Side-chain swaps in a nanobody against a Flavobacterium lipocalin-like protein

The target is a lipocalin-like protein from Flavobacterium: MMKKLIVLLSLVFMYSCSSDESQDGMSIDGGYNINAKINPPQWIQGTWIDSKGQIFEFTKSDITCNSYGNLYSAKGEVQYYIIQDEDPEITQTQTDDSYILQYKNSASSKRTYSFVKISDTEIESKGAFKGIYTKK

The starting nanobody, numbered sequentially along its chain: QVQLQESGGGLVQPGGSLRLSCAASGFNLSRYAMSWVRQAPGEGREWVSSIDSWDGFTFYAKSVKGRFTIARDNVKNTLYLLMDSLKSDDTAVYYCAKGGLYSPLTIDSWGQGTQVTVSS

Predicted structure:
């Protein structure tokens, strides 16, 4: 079984010239506990694929999307802003059948991931990478 | 076939400016995350900047933020790196890359590179 190294490697690769992540277990998220701020609910965790081959992966601590070979990571992007000394202003809202994650990526812009449960095997993305996704 | 051709490198004094260009062929540049990566003599490759394909957000290594600007011209299918306030530590071969936003595993194509030398 292959673990999801992409999120961690993306963060490490993105800042490969920095020594900050190499020290002694010091957290680069500072006063932000990212794992407490990005926690997709259990019902959405796993891999979901749309009819065009876009793939969402939800873990306990991240949302990733492979969109036509472009890999995006909510945790990776949030960590980028934290390293830049910017407050990503993360908000999360969830119900039994919906999940919304937002974070600020500039003074006037936000990333929005927004999902609605259609059934046990289908969700709809109403935010990033819109469409119907089927559980793999 | 996917091809990336960098140009615009050269010799420049500290504090100077350069604009690098990367002409893309064989694919639509606007559909993919694009990156600049550099390699100094005796060093590994270092990520410099990326522009995503979602809505064109730009990302910069902390060492270049505020000095470098990544941009693209979708009509010319060309990626740019505008470099200001250059320092000797910016001396490197600069590569245009398709992919590379969050992982080296997403880079699927590289250019030949263009030399930037900052020297006084």
């Amino acid at each position: 079984m292959m673990k999801k190294l992409i999120v961690l490697l993306s963060l490490v690769f993105m800042y490969s010239c920095s020594s900050d992540e190499s020290q002694d277990g010091m957290s680069i998220d500072g006063g932000y506990n990212i794992n407490a701020k990005i926690n997709p609910p259990q019902w959405i965790q796993g891999t979901w694929i749309d009819s065009k081959g876009q793939i969402f992966e939800f873990t306990k601590s991240d949302i990733t999307c492979n969109s036509y070979g472009n890999l995006y990571s909510a945790k990776g992007e949030v960590q980028y802003y934290i390293i830049q000394d910017e407050d990503p202003e993360i908000t999360q809202t969830q119900t039994d059948d919906s999940y919304i994650l937002q974070y600020k990526n500039s003074a006037s812009s936000k990333r929005t991931y927004s999902f609605v449960k259609i059934s046990d095997t289908e969700i709809e993305s109403k935010g990033a990478f819109k469409g119907i996704y089927t559980k793999k | 076939q996917v091809q990336l051709q960098e140009s615009g490198g050269g010799l420049v004094q500290p504090g100077g400016s350069l604009r690098l260009s990367c002409a893309a062929s064989g694919f639509n540049l606007s559909r993919y995350a694009m990156s600049w990566v550099r390699q100094a003599p005796g060093e590994g490759r270092e990520w410099v900047s990326s522009i995503d394909s979602w809505d064109g957000f730009t990302f910069y290594a902390k060492s270049v933020k505020g000095r470098f600007t990544i941009a693209r011209d979708n009509v010319k299918n060309t990626l740019y790196l505008l470099m200001d306030s250059l320092k000797s530590d910016d001396t490197a071969v600069y590569y245009c890359a398709k992919g590379g936003l969050y992982s080296p595993l997403t880079i699927d194509s590289w250019g030949q590179g263009t030399q930037v030398t900052v020297s006084s």

All structures and binding outcomes here are computed predictions, not assay results.

1. The first trial swaps the binder's Leu105 to Asp in CDR3, where the leucine has no lasting contact with the target. In terms of predicted binding, the swap makes the binder superior to the starting design. Aspartate finds no steady partner either, and although the pose shifts, the contacts do not explain the gain. This variant becomes the parent sequence, the one on which further swaps are made.

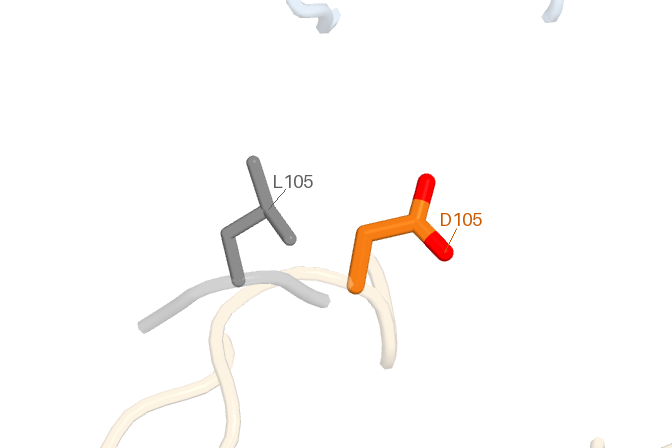
Leu105 to Asp, with the old binder laid onto the new pose, the old side chain gray and the new one orange; target residues, otherwise blue, are too distant to be drawn. Each close-up shows one of several predicted models, with close polar atoms joined by dashes; the discussion ignores those that don't recur across predictions.

2. Phe57 to Leu alters a CDR2 residue whose ring rests against the target's Ser109, Lys110 and Arg111. For the binder in complex with the target, this is computed to be an affinity-reducing change, so Phe57 stays. In a shifted pose, leucine still reaches Ser109 and Arg111 but loses Lys110. Both side chains are hydrophobic, which suggests that a broad, flat ring covers this strand better than a smaller, branched group.

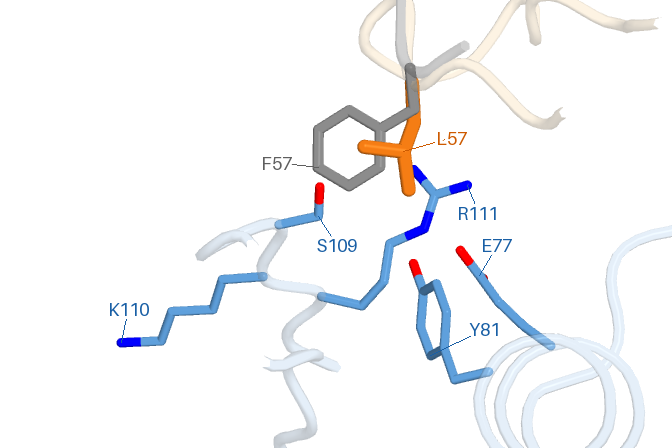
Phe57 to Leu, beside the target's Glu77, Tyr81, Ser109, Lys110 and Arg111.

3. Phe57 to Gln puts a polar amide in place of the same ring, which lies along target residues Ser109 to Arg111. The swap leaves the nanobody a weaker predicted binder and is dropped. Glutamine hydrogen-bonds to the target's Tyr81 and Arg111, and as the pose moves, the binder's Lys65 gains a hydrogen bond to the target's Gln84. Packing at position 57 shrinks to Arg111 alone, however, and the new bonds apparently do not repay that loss.

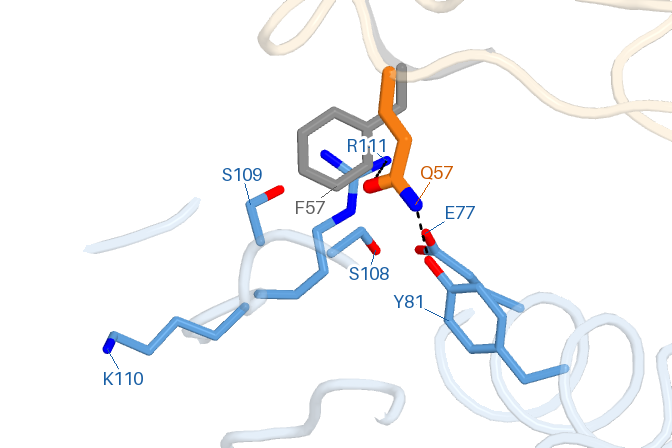
Phe57 to Gln, with target residues including Tyr81, Ser109, Lys110 and Arg111.

4. Asp55 to Gln replaces a CDR2 residue that forms a salt bridge with the target's Arg111. In terms of binding the target, the swap is expected to make the binder superior to the parent sequence, and it is carried forward. Glutamine hydrogen-bonds to both Arg111 and the backbone of the target's Lys110, while the adjusted pose adds a hydrogen bond from the binder's Tyr102 to the target's Glu77. The longer side chain probably helps by reaching the strand's backbone, and its lack of charge may cost little because the binder's Asp52 still pairs with Arg111.

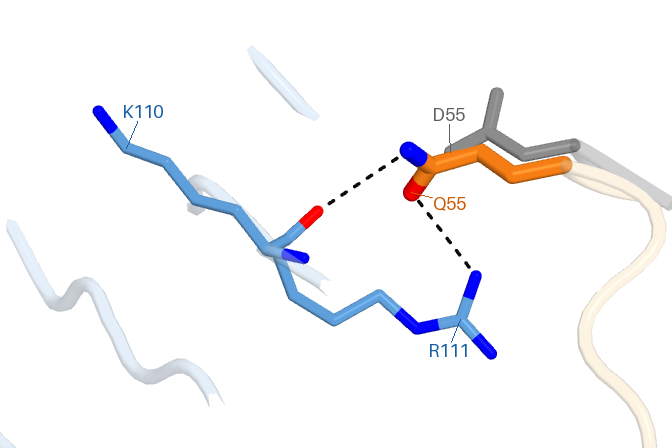
Asp55 to Gln, next to the target's Lys110 and Arg111.

5. Phe57 to Glu brings a negative charge to where the binder's ring meets the target's Ser109, Lys110 and Arg111. In the modelled complex this is an affinity-reducing change, and the parent sequence stands. Glutamate hydrogen-bonds to the target's Tyr81 and Ser109 and leans on Arg111, but forms no salt bridge. The pose shifts, and the binder's Tyr102 loses both its hydrogen bond and its packing with the target's Glu77. Despite the basic residues nearby, this spot seems to reward surface coverage more than charge.

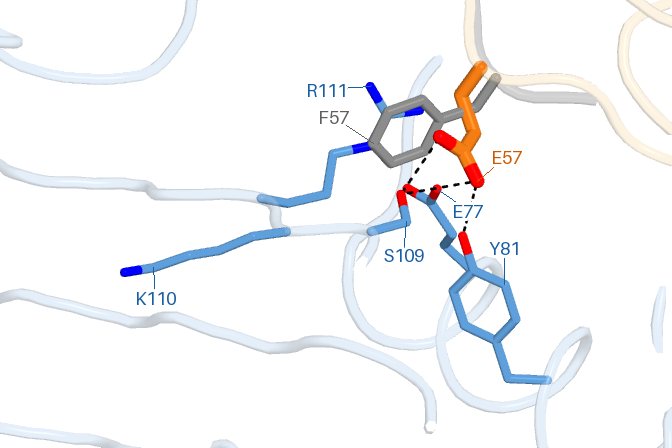
Phe57 to Glu, among the target's Glu77, Tyr81, Ser109, Lys110 and Arg111.

6. Leu101 to Met changes a CDR3 side chain that sits against the target's Tyr72. The swap is predicted to leave the nanobody about as good a binder as before, and Leu101 is retained. The pose moves, and the more flexible methionine settles on no target residue. Since giving up the Tyr72 contact costs so little, that contact is probably a minor one.

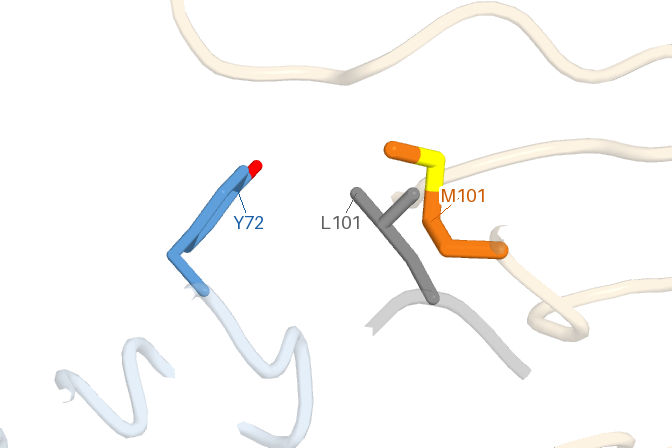
Leu101 to Met, near the target's Tyr72.

7. Phe57 to Gly removes the binder side chain that covers the target's Ser109, Lys110 and Arg111. In terms of computed binding, this makes the binder far inferior to the parent sequence, which is kept. Glycine holds no steady contact, and the shifted pose also breaks neighbouring hydrogen bonds: from the binder's Ser53 to the target's Asn70, from its Trp54 backbone to the target's Tyr72, and from its Gln55 to the target's Lys110 backbone. Lost packing and glycine's backbone freedom plausibly unsettle CDR2 as a whole.

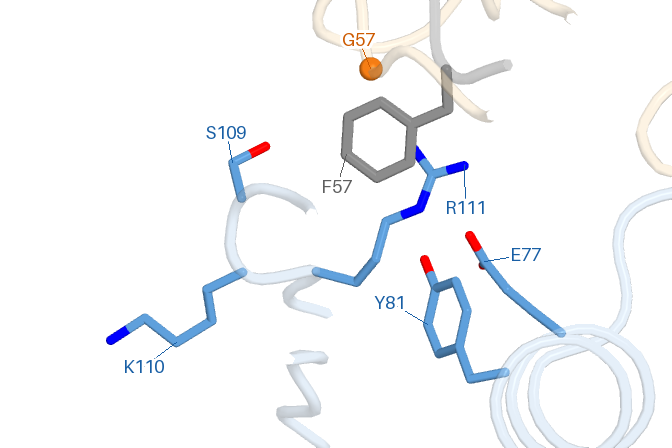
Phe57 to Gly, with the target's Glu77, Tyr81, Ser109, Lys110 and Arg111.

8. Ile107 to Asn exchanges a hydrophobic CDR3 residue, which has no persistent target contact, for a polar one. For the binder in complex with the target, this is predicted to be a roughly affinity-neutral change, and it is not adopted. Asparagine likewise lacks a steady partner. In the altered pose, the hydrogen bond between the binder's Tyr102 and the target's Glu77 disappears, suggesting that this bond is worth little.

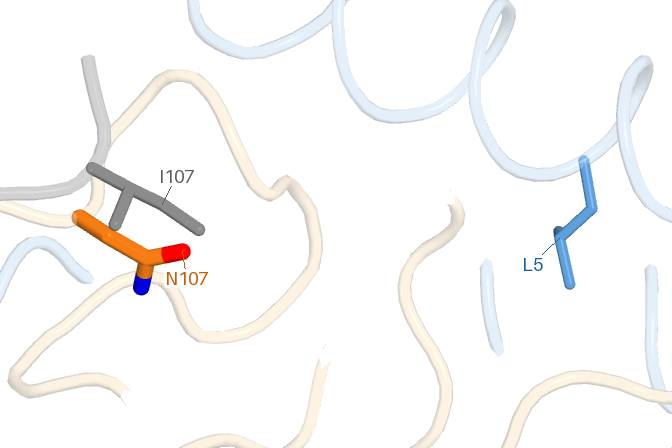
Ile107 to Asn, with the target's Leu5.

9. Trp54 to Ile changes a CDR2 residue that nestles among the target's Tyr72, Arg111, Tyr113, Ala128 and Phe129, with its backbone hydrogen-bonded to Tyr72. The swap leaves the nanobody a far weaker predicted binder, so Trp54 remains. Isoleucine loses Tyr113 and the backbone bond. As the pose shifts, the binder's Arg31 and Ser53 lose their hydrogen bonds to the target's Asn70, its Tyr102 loses the bond to the target's Glu77, and its Asp52 comes close to that same negatively charged glutamate. The large indole likely both fills this aromatic-rich site and keeps the surrounding contacts in register.

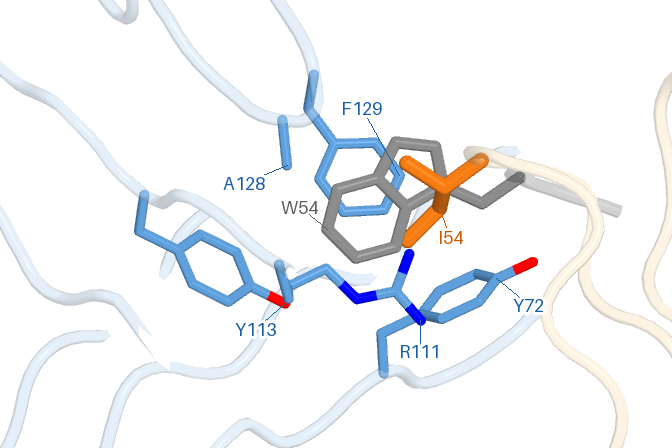
Trp54 to Ile, amid the target's Tyr72, Arg111, Tyr113, Ala128 and Phe129.

10. Asp52 to Trp replaces a small CDR2 acid that lies against the target's Tyr72 and forms a salt bridge with its Arg111. In terms of binding the target, the swap is predicted to make the binder far inferior to the parent sequence, and it is discarded. The variant cannot be placed reliably on the target, so its contacts are unknown. Lost charge, added bulk or both could be responsible.

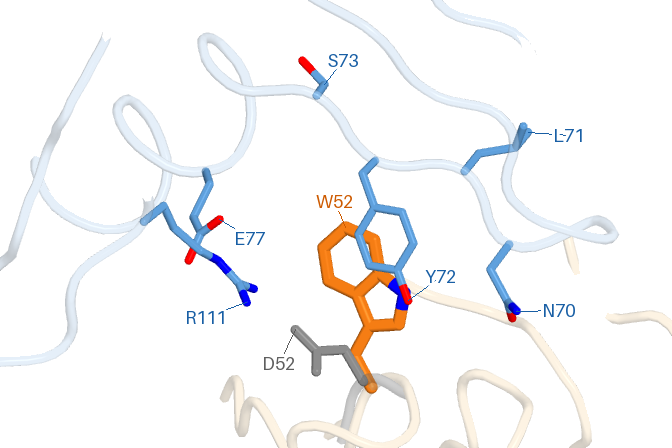
Asp52 to Trp, laid onto the parent sequence's pose, with target residues including Asn70, Tyr72, Glu77 and Arg111.

11. Asp52 to Ile puts a more compact hydrophobic residue where the binder's aspartate meets the target's Tyr72 and Arg111. This is computed to be a strongly affinity-reducing change, and Asp52 stays. Again no dependable pose emerges. Because isoleucine is much smaller than tryptophan, bulk alone is an unlikely explanation. Both swaps remove the carboxylate that pairs with Arg111, making that loss the likelier shared cause.

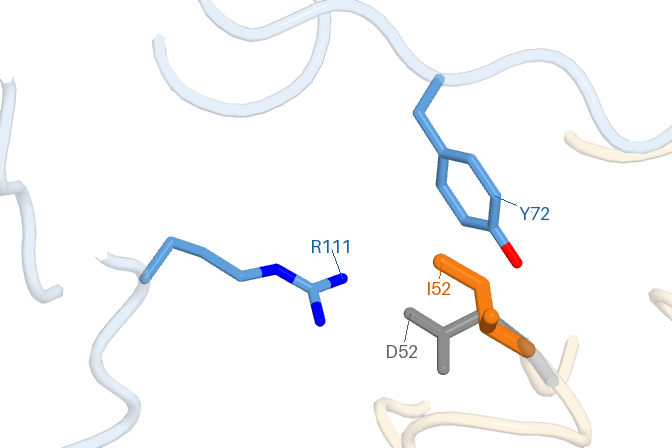
Asp52 to Ile, laid onto the parent sequence's pose, beside the target's Tyr72 and Arg111.

12. Tyr102 to Leu replaces a CDR3 residue that both touches and hydrogen-bonds to the target's Glu77. The swap leaves the nanobody a stronger predicted binder, and Leu102 joins the parent sequence. In the new pose, leucine packs against the target's Phe13 and Leu71 instead. The binder's Phe57 also gains contact with the target's Asn105, while its Ser53 gives up a backbone hydrogen bond to the target's Tyr72. Burying nonpolar surface probably outweighs the bond to Glu77, as polar groups must shed bound water before they can pair.

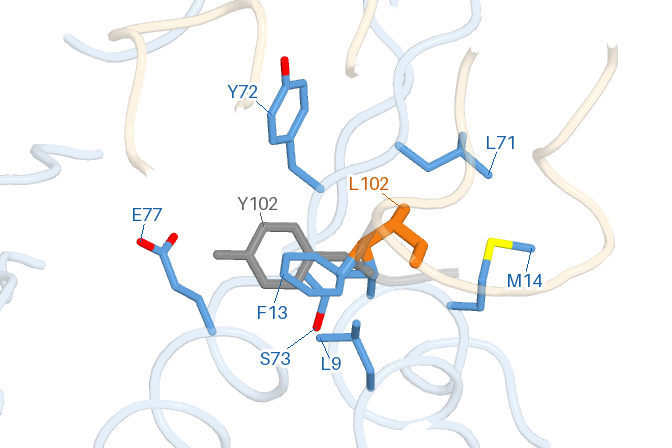
Tyr102 to Leu, with target residues including Phe13, Leu71, Tyr72 and Glu77.

13. Trp54 to Val puts a small, branched side chain where the binder's indole contacts the target's Tyr72, Arg111, Tyr113, Ala128 and Phe129. In terms of modelled binding, this makes the binder far inferior to the parent sequence, and the swap is set aside. The pose is too uncertain for contacts to be read. Together with the isoleucine variant, the result suggests that hydrophobicity is not enough here without tryptophan's size and flat shape.

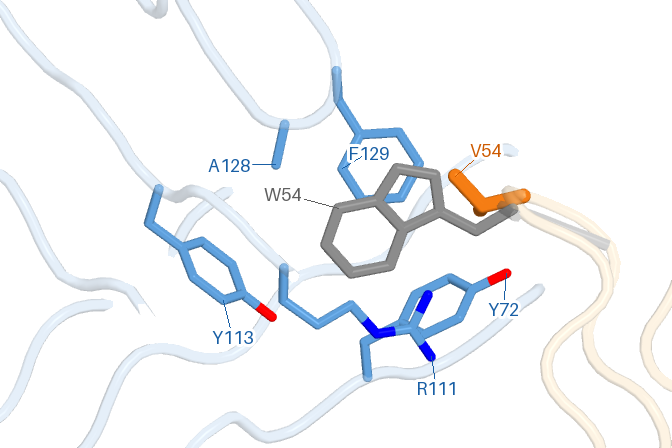
Trp54 to Val, laid onto the parent sequence's pose, among the target's Tyr72, Arg111, Tyr113, Ala128 and Phe129.

14. Leu101 to Pro alters a CDR3 residue that now only grazes the target's Leu9, Leu71 and Tyr72. For the binder in complex with the target, the change is expected to be about affinity-neutral, so the parent sequence keeps leucine. Proline just brushes Leu71, and a shift in pose brings the binder's Ser103 against that same residue. Tolerance of both flexible methionine and rigid proline implies that position 101 carries little of the interface.

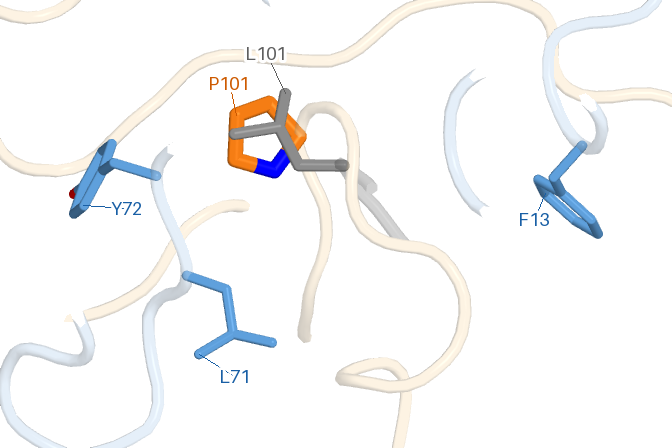
Leu101 to Pro, near the target's Phe13, Leu71 and Tyr72.

15. Phe57 to Gln is tried again, now in a binder carrying Gln55 and Leu102, where the ring contacts the target's Asn105, Ser109 and Arg111. The swap is predicted to leave the nanobody a weaker binder, and Phe57 is kept. Glutamine retains only the packing against Arg111, although the shifted pose lets the binder's Pro104 reach the target's Leu8. As in trial 3, the likely cost is the surface that the ring covers.

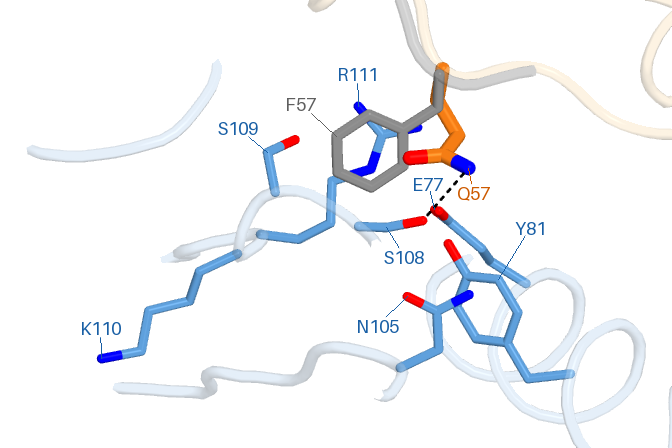
Phe57 to Gln, with target residues including Tyr81, Asn105, Ser109 and Arg111.

The best design combines Leu105 to Asp, Asp55 to Gln and Tyr102 to Leu. It is predicted to bind far better than the start, with a confidently modelled interface.

Its sequence is: QVQLQESGGGLVQPGGSLRLSCAASGFNLSRYAMSWVRQAPGEGREWVSSIDSWQGFTFYAKSVKGRFTIARDNVKNTLYLLMDSLKSDDTAVYYCAKGGLLSPDTIDSWGQGTQVTVSS

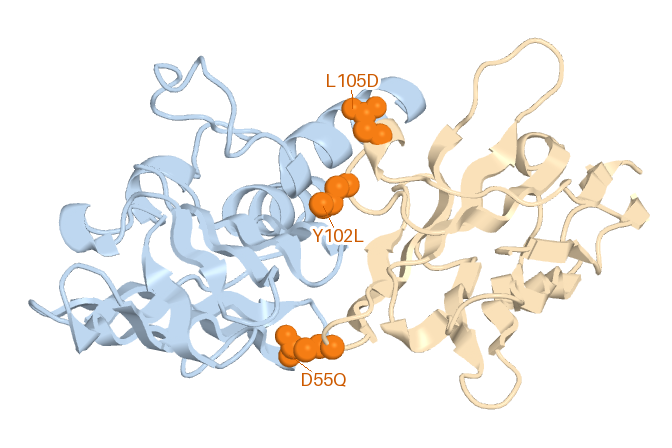
The whole final complex, with the target pale blue, the binder pale orange, and the changed side chains Gln55, Leu102 and Asp105 as orange spheres.

Against this target, the predictions favor a binder whose CDR2 fits closely around the target's Tyr72 and Arg111. That means a small acid at binder position 52 to pair with Arg111, tryptophan at 54 to fill the site lined by the target's Tyr72, Tyr113 and Phe129, glutamine at 55 to reach the target's Lys110 backbone, and phenylalanine at 57 to cover the adjoining strand. In CDR3 they favor leucine at 102, facing the target's Phe13 and Leu71, and aspartate over leucine at 105, for reasons the contacts leave open. Positions 101 and 107 tolerate the swaps tried, without gain.

Other modelled contacts go untested by any swap. The binder's Arg31, Ala33 and Ser53 hydrogen-bond to the target's Asn70, its Phe59 and Tyr60 meet the target helix bearing Tyr80, and its Lys62 and Lys65 pair with the target's Asp85 and Glu86. The predictions argue most strongly against hydrophobic replacements for the binder's Asp52, smaller aliphatic residues at 54 and glycine at 57. They also disfavor trading the Phe57 ring for leucine or a polar side chain, even one that adds hydrogen bonds.